User: One tyrosine on a helix of 50S ribosomal protein L7, from Lactobacillaceae, touches all three binding loops of this nanobody. How do mutations affect the interface around it?

Target: MNKFLNLLGLAVRAGKYISGTELTVNGIRAGKVKLVVMADNCSPRTKKDLHNKASYYNVPVVDTIDSNSIKMAIGKDRKVMGITDLGFAKRLKEIMDN

Starting nanobody: ELQLVESGGGLVQAGGSLTVSCAASGRTDSKLNMAWSRQAPGKERELVAGIDRSGDIEYADTVKGRFTISRDNAKNTLYLQMNSLKPEDTAMYYCAAYEIRRRYIISFRRYWGQGTQVTVSG

This is the structural model for those sequences.
Amino acid sequence: MNKFLNLLGLAVRAGKYISGTELTVNGIRAGKVKLVVMADNCSPRTKKDLHNKASYYNVPVVDTIDSNSIKMAIGKDRKVMGITDLGFAKRLKEIMDN
Amino acid sequence: ELQLVESGGGLVQAGGSLTVSCAASGRTDSKLNMAWSRQAPGKERELVAGIDRSGDIEYADTVKGRFTISRDNAKNTLYLQMNSLKPEDTAMYYCAAYEIRRRYIISFRRYWGQGTQVTVSG
Repeated sequence: MNKFLNLLGLAVRAGKYISGTELTVNGIRAGKVKLVVMADNCSPRTKKDLHNKASYYNVPVVDTIDSNSIKMAIGKDRKVMGITDLGFAKRLKEIMDN
Repeated sequence: ELQLVESGGGLVQAGGSLTVSCAASGRTDSKLNMAWSRQAPGKERELVAGIDRSGDIEYADTVKGRFTISRDNAKNTLYLQMNSLKPEDTAMYYCAAYEIRRRYIISFRRYWGQGTQVTVSG
């Protein structure tokens, strides 16, 4: 978890992300989002929307991180994010798969 | 193993209608997210319509109001009714299904059919 949050913070400082539900959905449709990161307390409707879009466009999702941990890692209170850099997205996935 | 077979493609005049079907066999005991995508010559495959496990539907902007996706769970068949067809709708139409895999992340195994050709003349 700490490795994931540290790398997430780096991706955010490098500007390699989109945040917010609508912008993330649009980024998925455009092929720009390579990994979705969601807080574990997103509403059921938000989870459903993001999971459906991710399935149709074959984008992986991490939705198990508490919102306070995200806020501490990126310095902002965001519940939905899309990682736009493939390198960061692959590394974030690898950390969670272990 | 899940298998998808499309049928019902053909030649139709602009303004006409056509329904394509996708028969699912193998692992059909649970509802999956399913979709129709299409690929025109020289273009990338694009999403046309999706239907999720609970029956919620979405459409690409280019087909809204003209196309209808539906699913008959008893027959394990996905349908796409296409009305007011345009030459721009000419493409190979593919059925897709998405198996959710959840351990530490959510990912999707995507299954494709072989496609059915729809050609709109005129």

Expert: That is target Y56, numbering each chain sequentially, with no antibody scheme. All structures and binding outcomes here are computed, not measured. Each candidate mutates the template, meaning the best nanobody so far.

User: In CDR3, binder I105 rests against target P60, V62, K93 and M96. What happens to binding with I105->T?

Expert: It is predicted to rise sharply, and this becomes the template. Threonine still touches target V62 and K93 and adds hydrogen bonds to D97, while binder Y98 gains one to the target Y56 backbone. A small hydroxyl-bearing residue probably suits this partly polar patch.

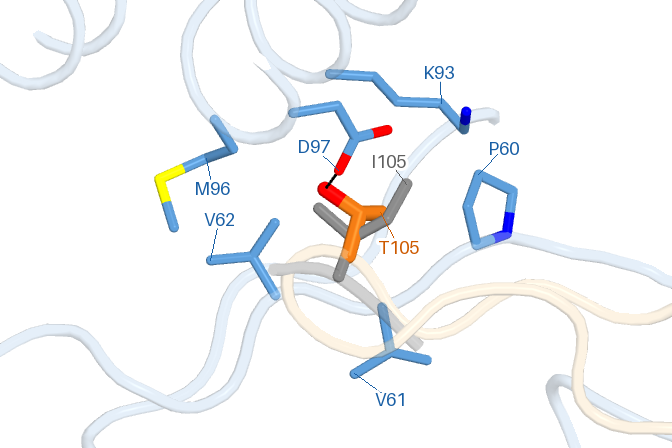
I105->T, old side chain gray and new orange, with target residues including V62, K93 and D97 in blue. Throughout, dashed lines are the polar contacts of just the one model drawn; the text follows the consensus of the predictions, so the two can differ.

User: Binder N33 in CDR1 hydrogen-bonds to target N52 and S55. In CDR2, binder I51 has a backbone hydrogen bond with target Y56, and binder E58 pairs with target K53 and touches Y56. After N33->R + I51->R + E58->L, how well does it bind?

Expert: It is expected to bind far less well. No reliable pose emerges, but two long arginines may crowd the helix, and leucine cannot form the salt bridge.

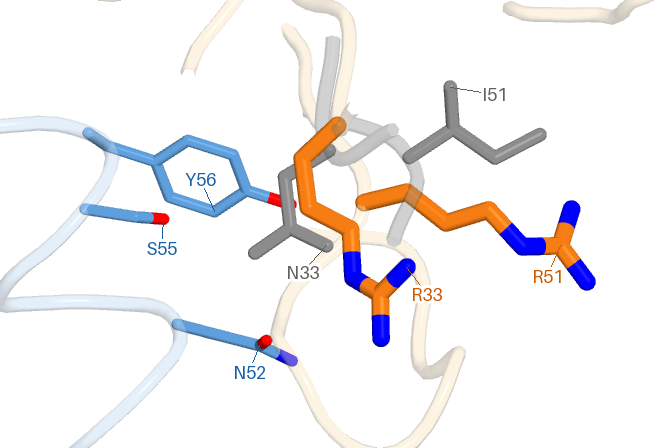
N33->R and I51->R overlaid on the template pose, near target N52, S55 and Y56.

User: Binder A35 in CDR1 touches target Y56, binder R102 in CDR3 has no steady partner, and binder T105 bonds to target D97. How does A35->K + R102->K + T105->S compare with the template?

Expert: Predicted binding is much worse, with no dependable placement. Lysine may not fit alanine's space beside target Y56, though the mutations' effects cannot be separated.

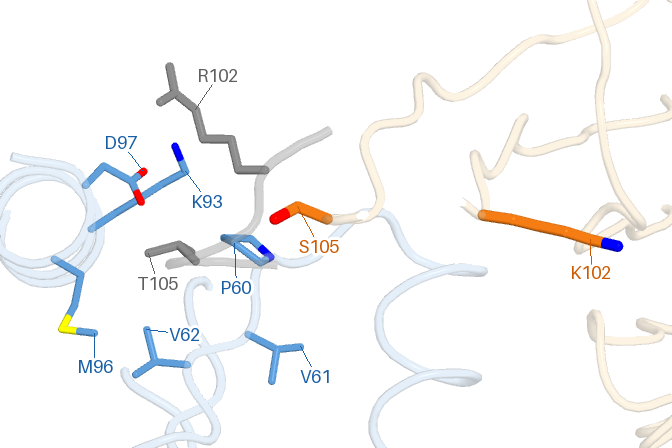
T105->S and R102->K overlaid on the template pose, with target V62, K93 and D97.

User: Binder R102 lacks a steady contact. Is R102->Y neutral?

Expert: No, it is predicted to be very detrimental. Tyrosine finds no lasting partner either, so the contacts don't explain the drop.

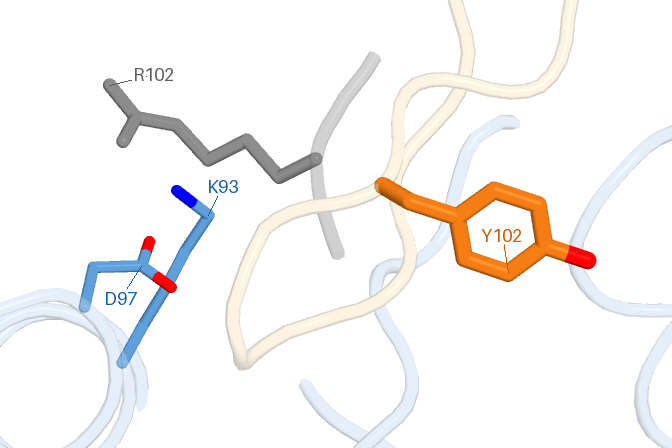
R102->Y with target K93 and D97.

User: Binder E58 pairs with target K53, binder T105 bonds to target D97, and binder F108 in CDR3 lies against target A54 and S55. Does E58->F + T105->W + F108->Y reduce affinity?

Expert: Yes, predicted affinity falls steeply. The pose is uncertain, but losing a salt bridge and threonine's hydroxyl while adding bulk is a plausible cause.

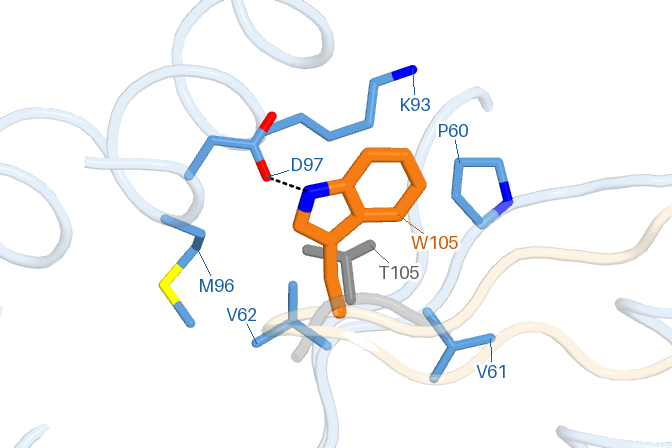
T105->W with target P60, V62, K93 and D97.

User: In CDR2, binder D56 forms a salt bridge with target K48. What happens to binding with D56->E?

Expert: Computed binding drops a long way, and no clear pose remains. The charge is unchanged, so the extra length may be awkward in this template.

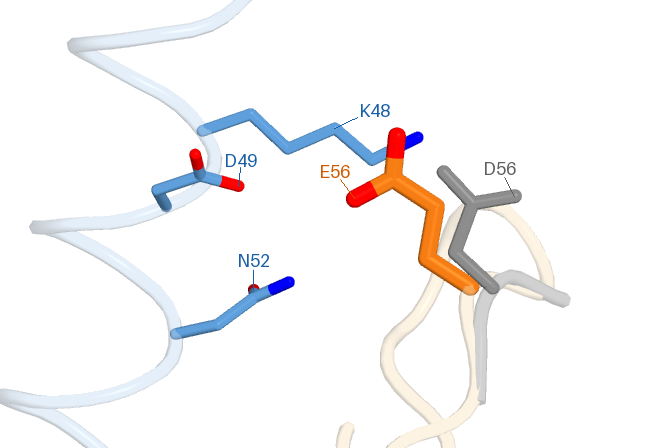
D56->E overlaid on the template pose, near target K48, D49 and N52.

User: After R102->W, replacing that unpartnered CDR3 arginine, how well does the nanobody bind?

Expert: Much less well in the prediction, with its placement unresolved. Both aromatic replacements fare badly, suggesting that arginine's charge or flexibility matters even without a fixed contact.

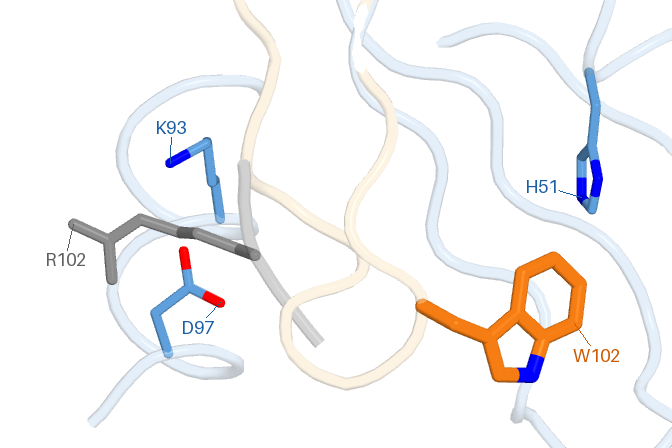
R102->W overlaid on the template pose, with target H51, K93 and D97.

User: Binder A35 touches target Y56, binder E58 pairs with target K53, and binder F108 covers target A54 and S55. How does A35->I + E58->L + F108->M compare with the template?

Expert: This candidate is predicted to bind far worse, without a settled pose. Crowding at target Y56, the missing salt bridge or the lost ring could each contribute.

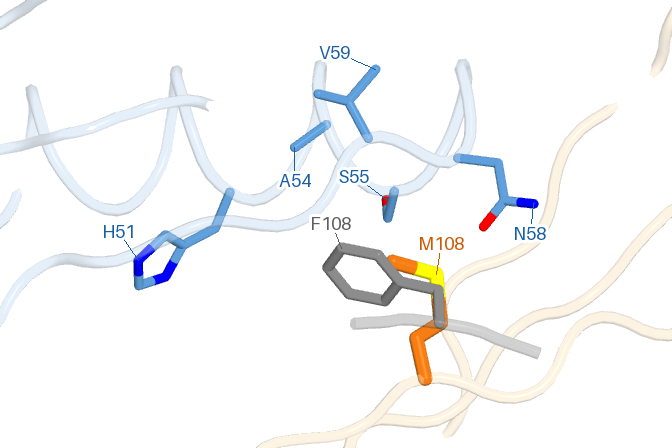
F108->M overlaid on the template pose, near target A54, S55 and V59.

User: Binder I51 and Y98 both hydrogen-bond with target Y56, and the Y98 ring in CDR3 leans on target S55 and Y56. Binder R102 remains unpartnered. Is I51->H + Y98->Q + R102->K neutral?

Expert: No, the modelled loss is large. Removing the ring beside target Y56 may contribute, but there is no trustworthy structure and no mutation is isolated.

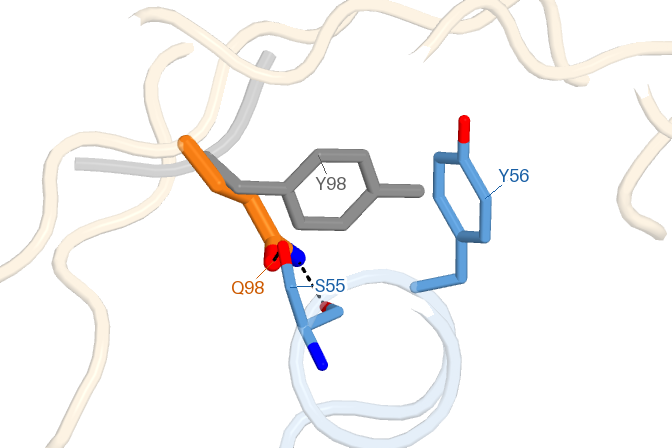
Y98->Q with target S55 and Y56.

User: In CDR2, binder R53 has no lasting contact and binder D56 pairs with target K48. In CDR3, binder I106 touches target H51 and V61, bonding backbone to backbone with V61. Does R53->Y + D56->E + I106->L reduce affinity?

Expert: No, predicted affinity increases, and all three mutations join the template. Binder Y53 grazes target K48, binder E56 rests on K48 near the like-charged target D49, and binder L106 keeps isoleucine's contacts. D56->E alone fares badly, so its companions probably offset or accommodate it, though these contacts don't show how.

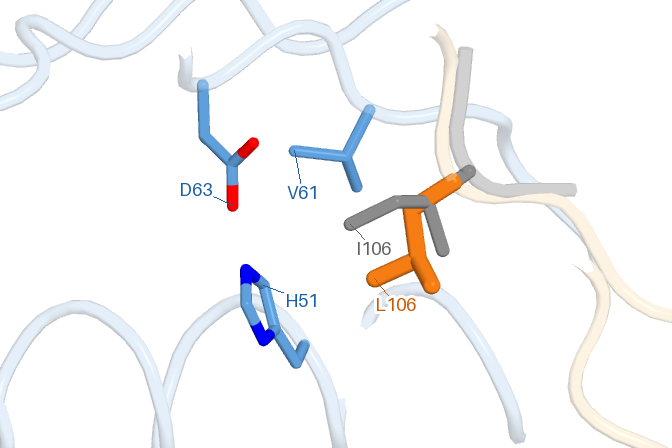
I106->L with target H51, V61 and D63.

User: Along CDR3, binder T105 bonds to target D97, binder S107 brushes target P60, and binder R110 lies on target N58. What happens to binding with T105->K + S107->I + R110->S?

Expert: It is expected to fall sharply. No reliable pose is available, but losing threonine's side-chain hydrogen bond is one of several possible causes.

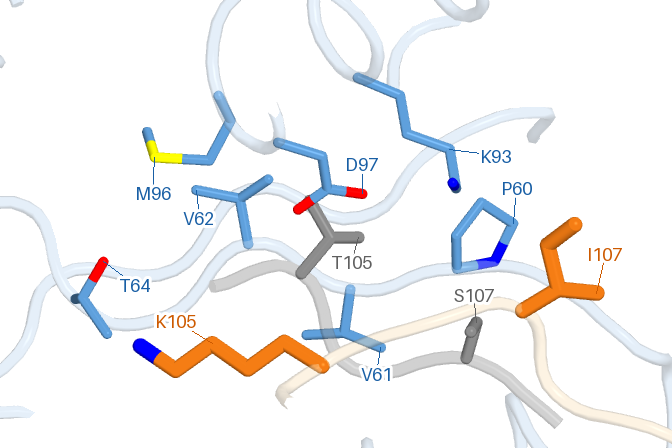
T105->K and S107->I overlaid on the template pose, with target P60, V62, K93 and D97.

User: After S107->I alone, replacing the binder serine that skims target P60, how well does it bind?

Expert: Far less well, by prediction. Isoleucine makes only glancing contact with target K93 and D97. Its branched bulk may disturb the loop, which could also contribute to the preceding candidate's loss.

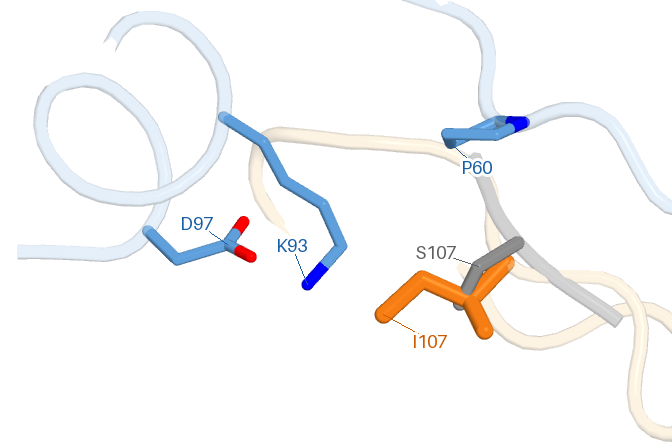
S107->I with target P60, K93 and D97.

User: Binder L106 sits against target H51 and V61 and holds the backbone bond to V61. How does L106->W compare with the template?

Expert: Modelled binding is much worse. Tryptophan keeps those contacts and adds a hydrogen bond to target D63, but the salt bridge that binder R102 makes with D63 in the current template disappears. The large ring may displace that arginine.

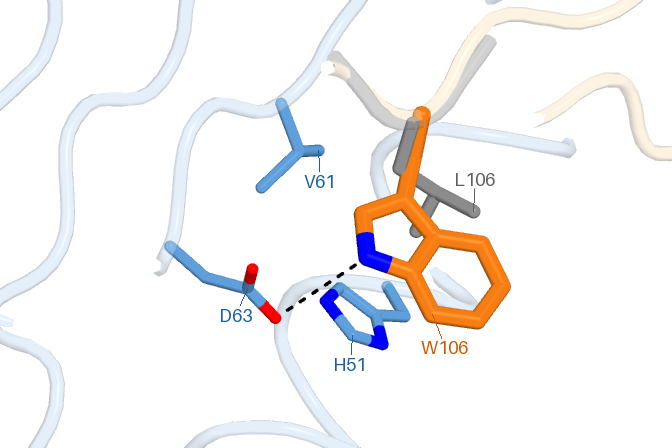
L106->W with target H51, V61 and D63.

User: Binder R102 pairs with target D63, binder T105 bonds to target D97, and binder L106 touches target H51 and V61. Is R102->N + T105->V + L106->Y neutral?

Expert: No, it is predicted to be strongly detrimental. Binder N102 hydrogen-bonds to target D97, and binder V105 touches target V62, K93, M96 and D97 without hydrogen bonds. Binder Y106 lies on target H51 and D63, keeping the backbone bond. Binder E56 gains a salt bridge to target K48, but the polar contacts lost in CDR3 probably outweigh it.

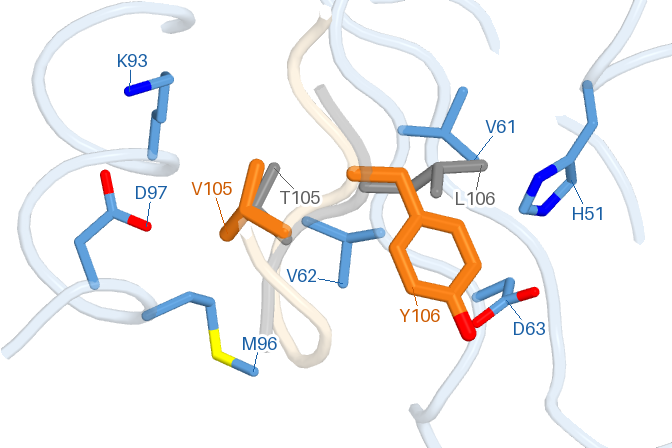
T105->V and L106->Y with target H51, V61, D63 and D97.

User: Binder F108 rests on target A54 and S55. Does F108->L reduce affinity?

Expert: Yes, computed affinity decreases greatly, and the pose becomes uncertain. Leucine is still hydrophobic, so phenylalanine's particular size and flat shape may matter against this helix.

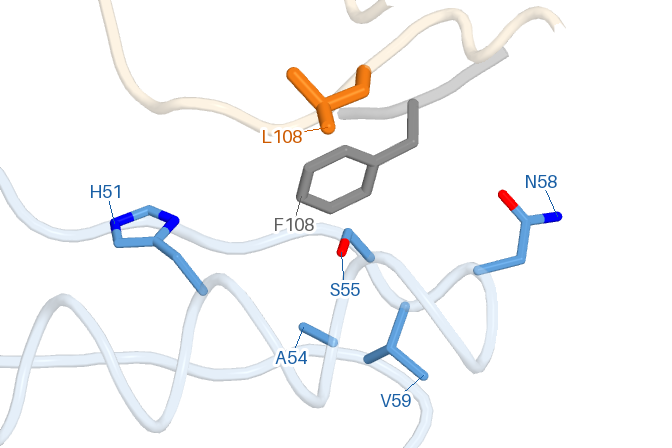
F108->L with target A54, S55 and V59.

User: Binder R110 lies along target N58. What happens to binding with R110->Y?

Expert: The prediction is a steep decline, with no dependable placement. A flexible, charged side chain may suit this polar loop residue better than a rigid ring.

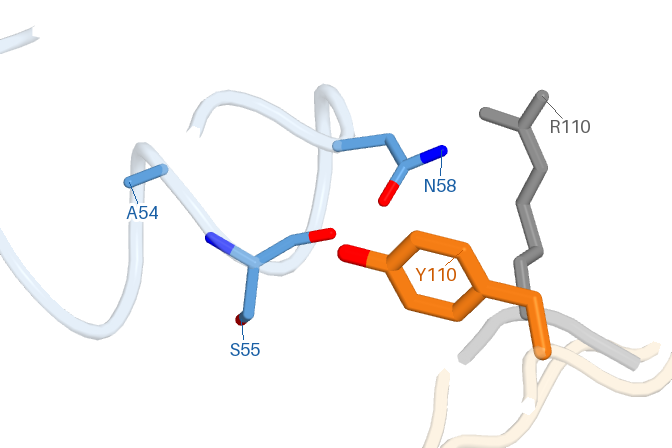
R110->Y overlaid on the template pose, near target A54, S55 and N58.

User: Binder L106 contacts target H51 and V61. After L106->D, how well does the nanobody bind?

Expert: It is expected to bind much more weakly. The structure is unresolved, but aspartate would remove hydrophobic contact and put a charge against target V61, where shedding water is probably costly.

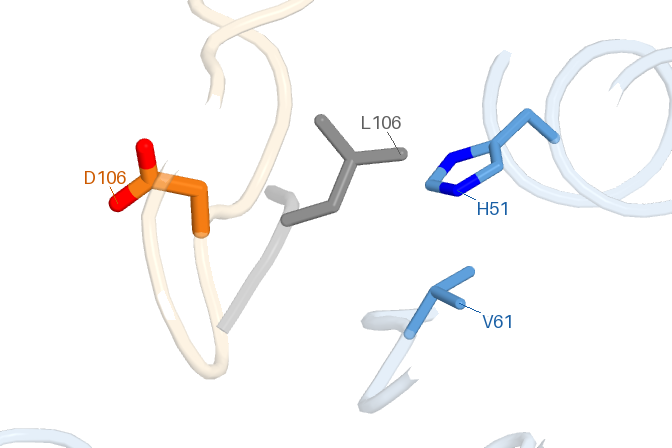
L106->D with target H51 and V61.

User: In CDR3, binder Y104 touches target M96 and has a backbone hydrogen bond with target D97. How does Y104->R compare with the template?

Expert: It is predicted to bind better and becomes the template. Arginine keeps both contacts, so they don't explain the gain. Its positive charge may suit the acidic target D97 nearby, although no salt bridge appears.

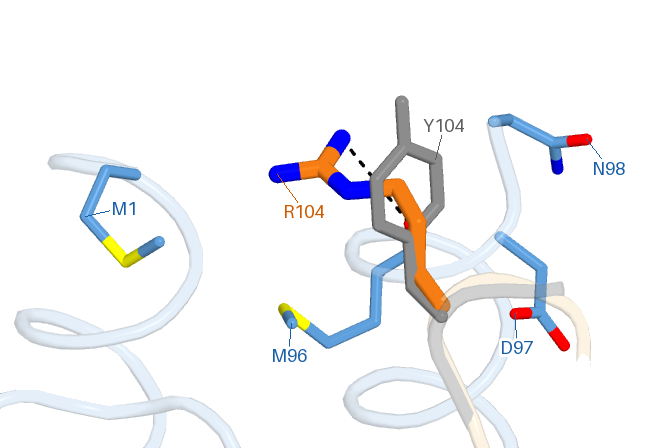
Y104->R with target M96, D97 and N98.

User: Which design is best overall?

Expert: The one carrying R53->Y + D56->E + Y104->R + I105->T + I106->L. Its predicted binding is far better than the starting nanobody's, and its interface is modelled with confidence.

Final nanobody: ELQLVESGGGLVQAGGSLTVSCAASGRTDSKLNMAWSRQAPGKERELVAGIDYSGEIEYADTVKGRFTISRDNAKNTLYLQMNSLKPEDTAMYYCAAYEIRRRRTLSFRRYWGQGTQVTVSG

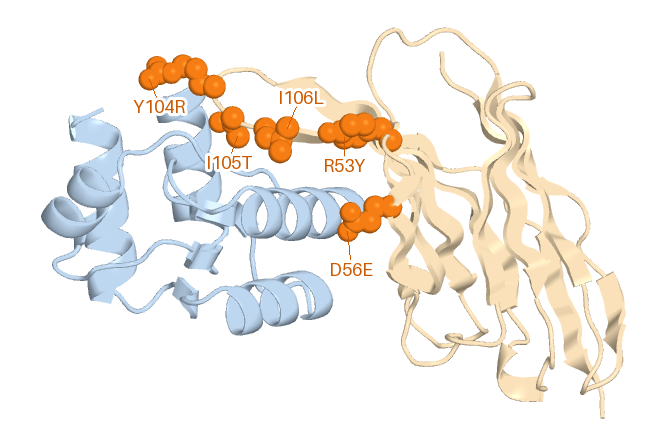
The whole final complex, target pale blue and binder pale orange, with side chains that differ from the start as orange spheres.

User: What does this target want from a binder?

Expert: The predictions favor enclosing target Y56 with a small binder A35, hydrophobic framework L47 and aromatic Y98. Along the same helix, acidic binder D52, E56 and E58 pair with target K48, R45 and K53 respectively, while binder N33 and S54 supply hydrogen bonds. Most of these positions change only in combination or not at all, so their individual importance is uncertain.

In CDR3, the predictions favor threonine at binder 105 for hydrogen bonding to target D97, the largest single improvement. They also favor a medium aliphatic residue at binder 106 against target H51 and V61, a small serine at binder 107, and phenylalanine at binder 108 against target A54 and S55. Arginines suit binder 102, 104 and 110, beside target D63, M96 and N58 respectively.

On the binder, they disfavor aromatics at 102 or 110, tryptophan or aspartate at 106, isoleucine at 107 and leucine at 108, along with combinations that enlarge A35 or remove E58's charge. Even a conservative mutation needs judging in context, since D56->E lowers predicted binding alone yet belongs to the best design.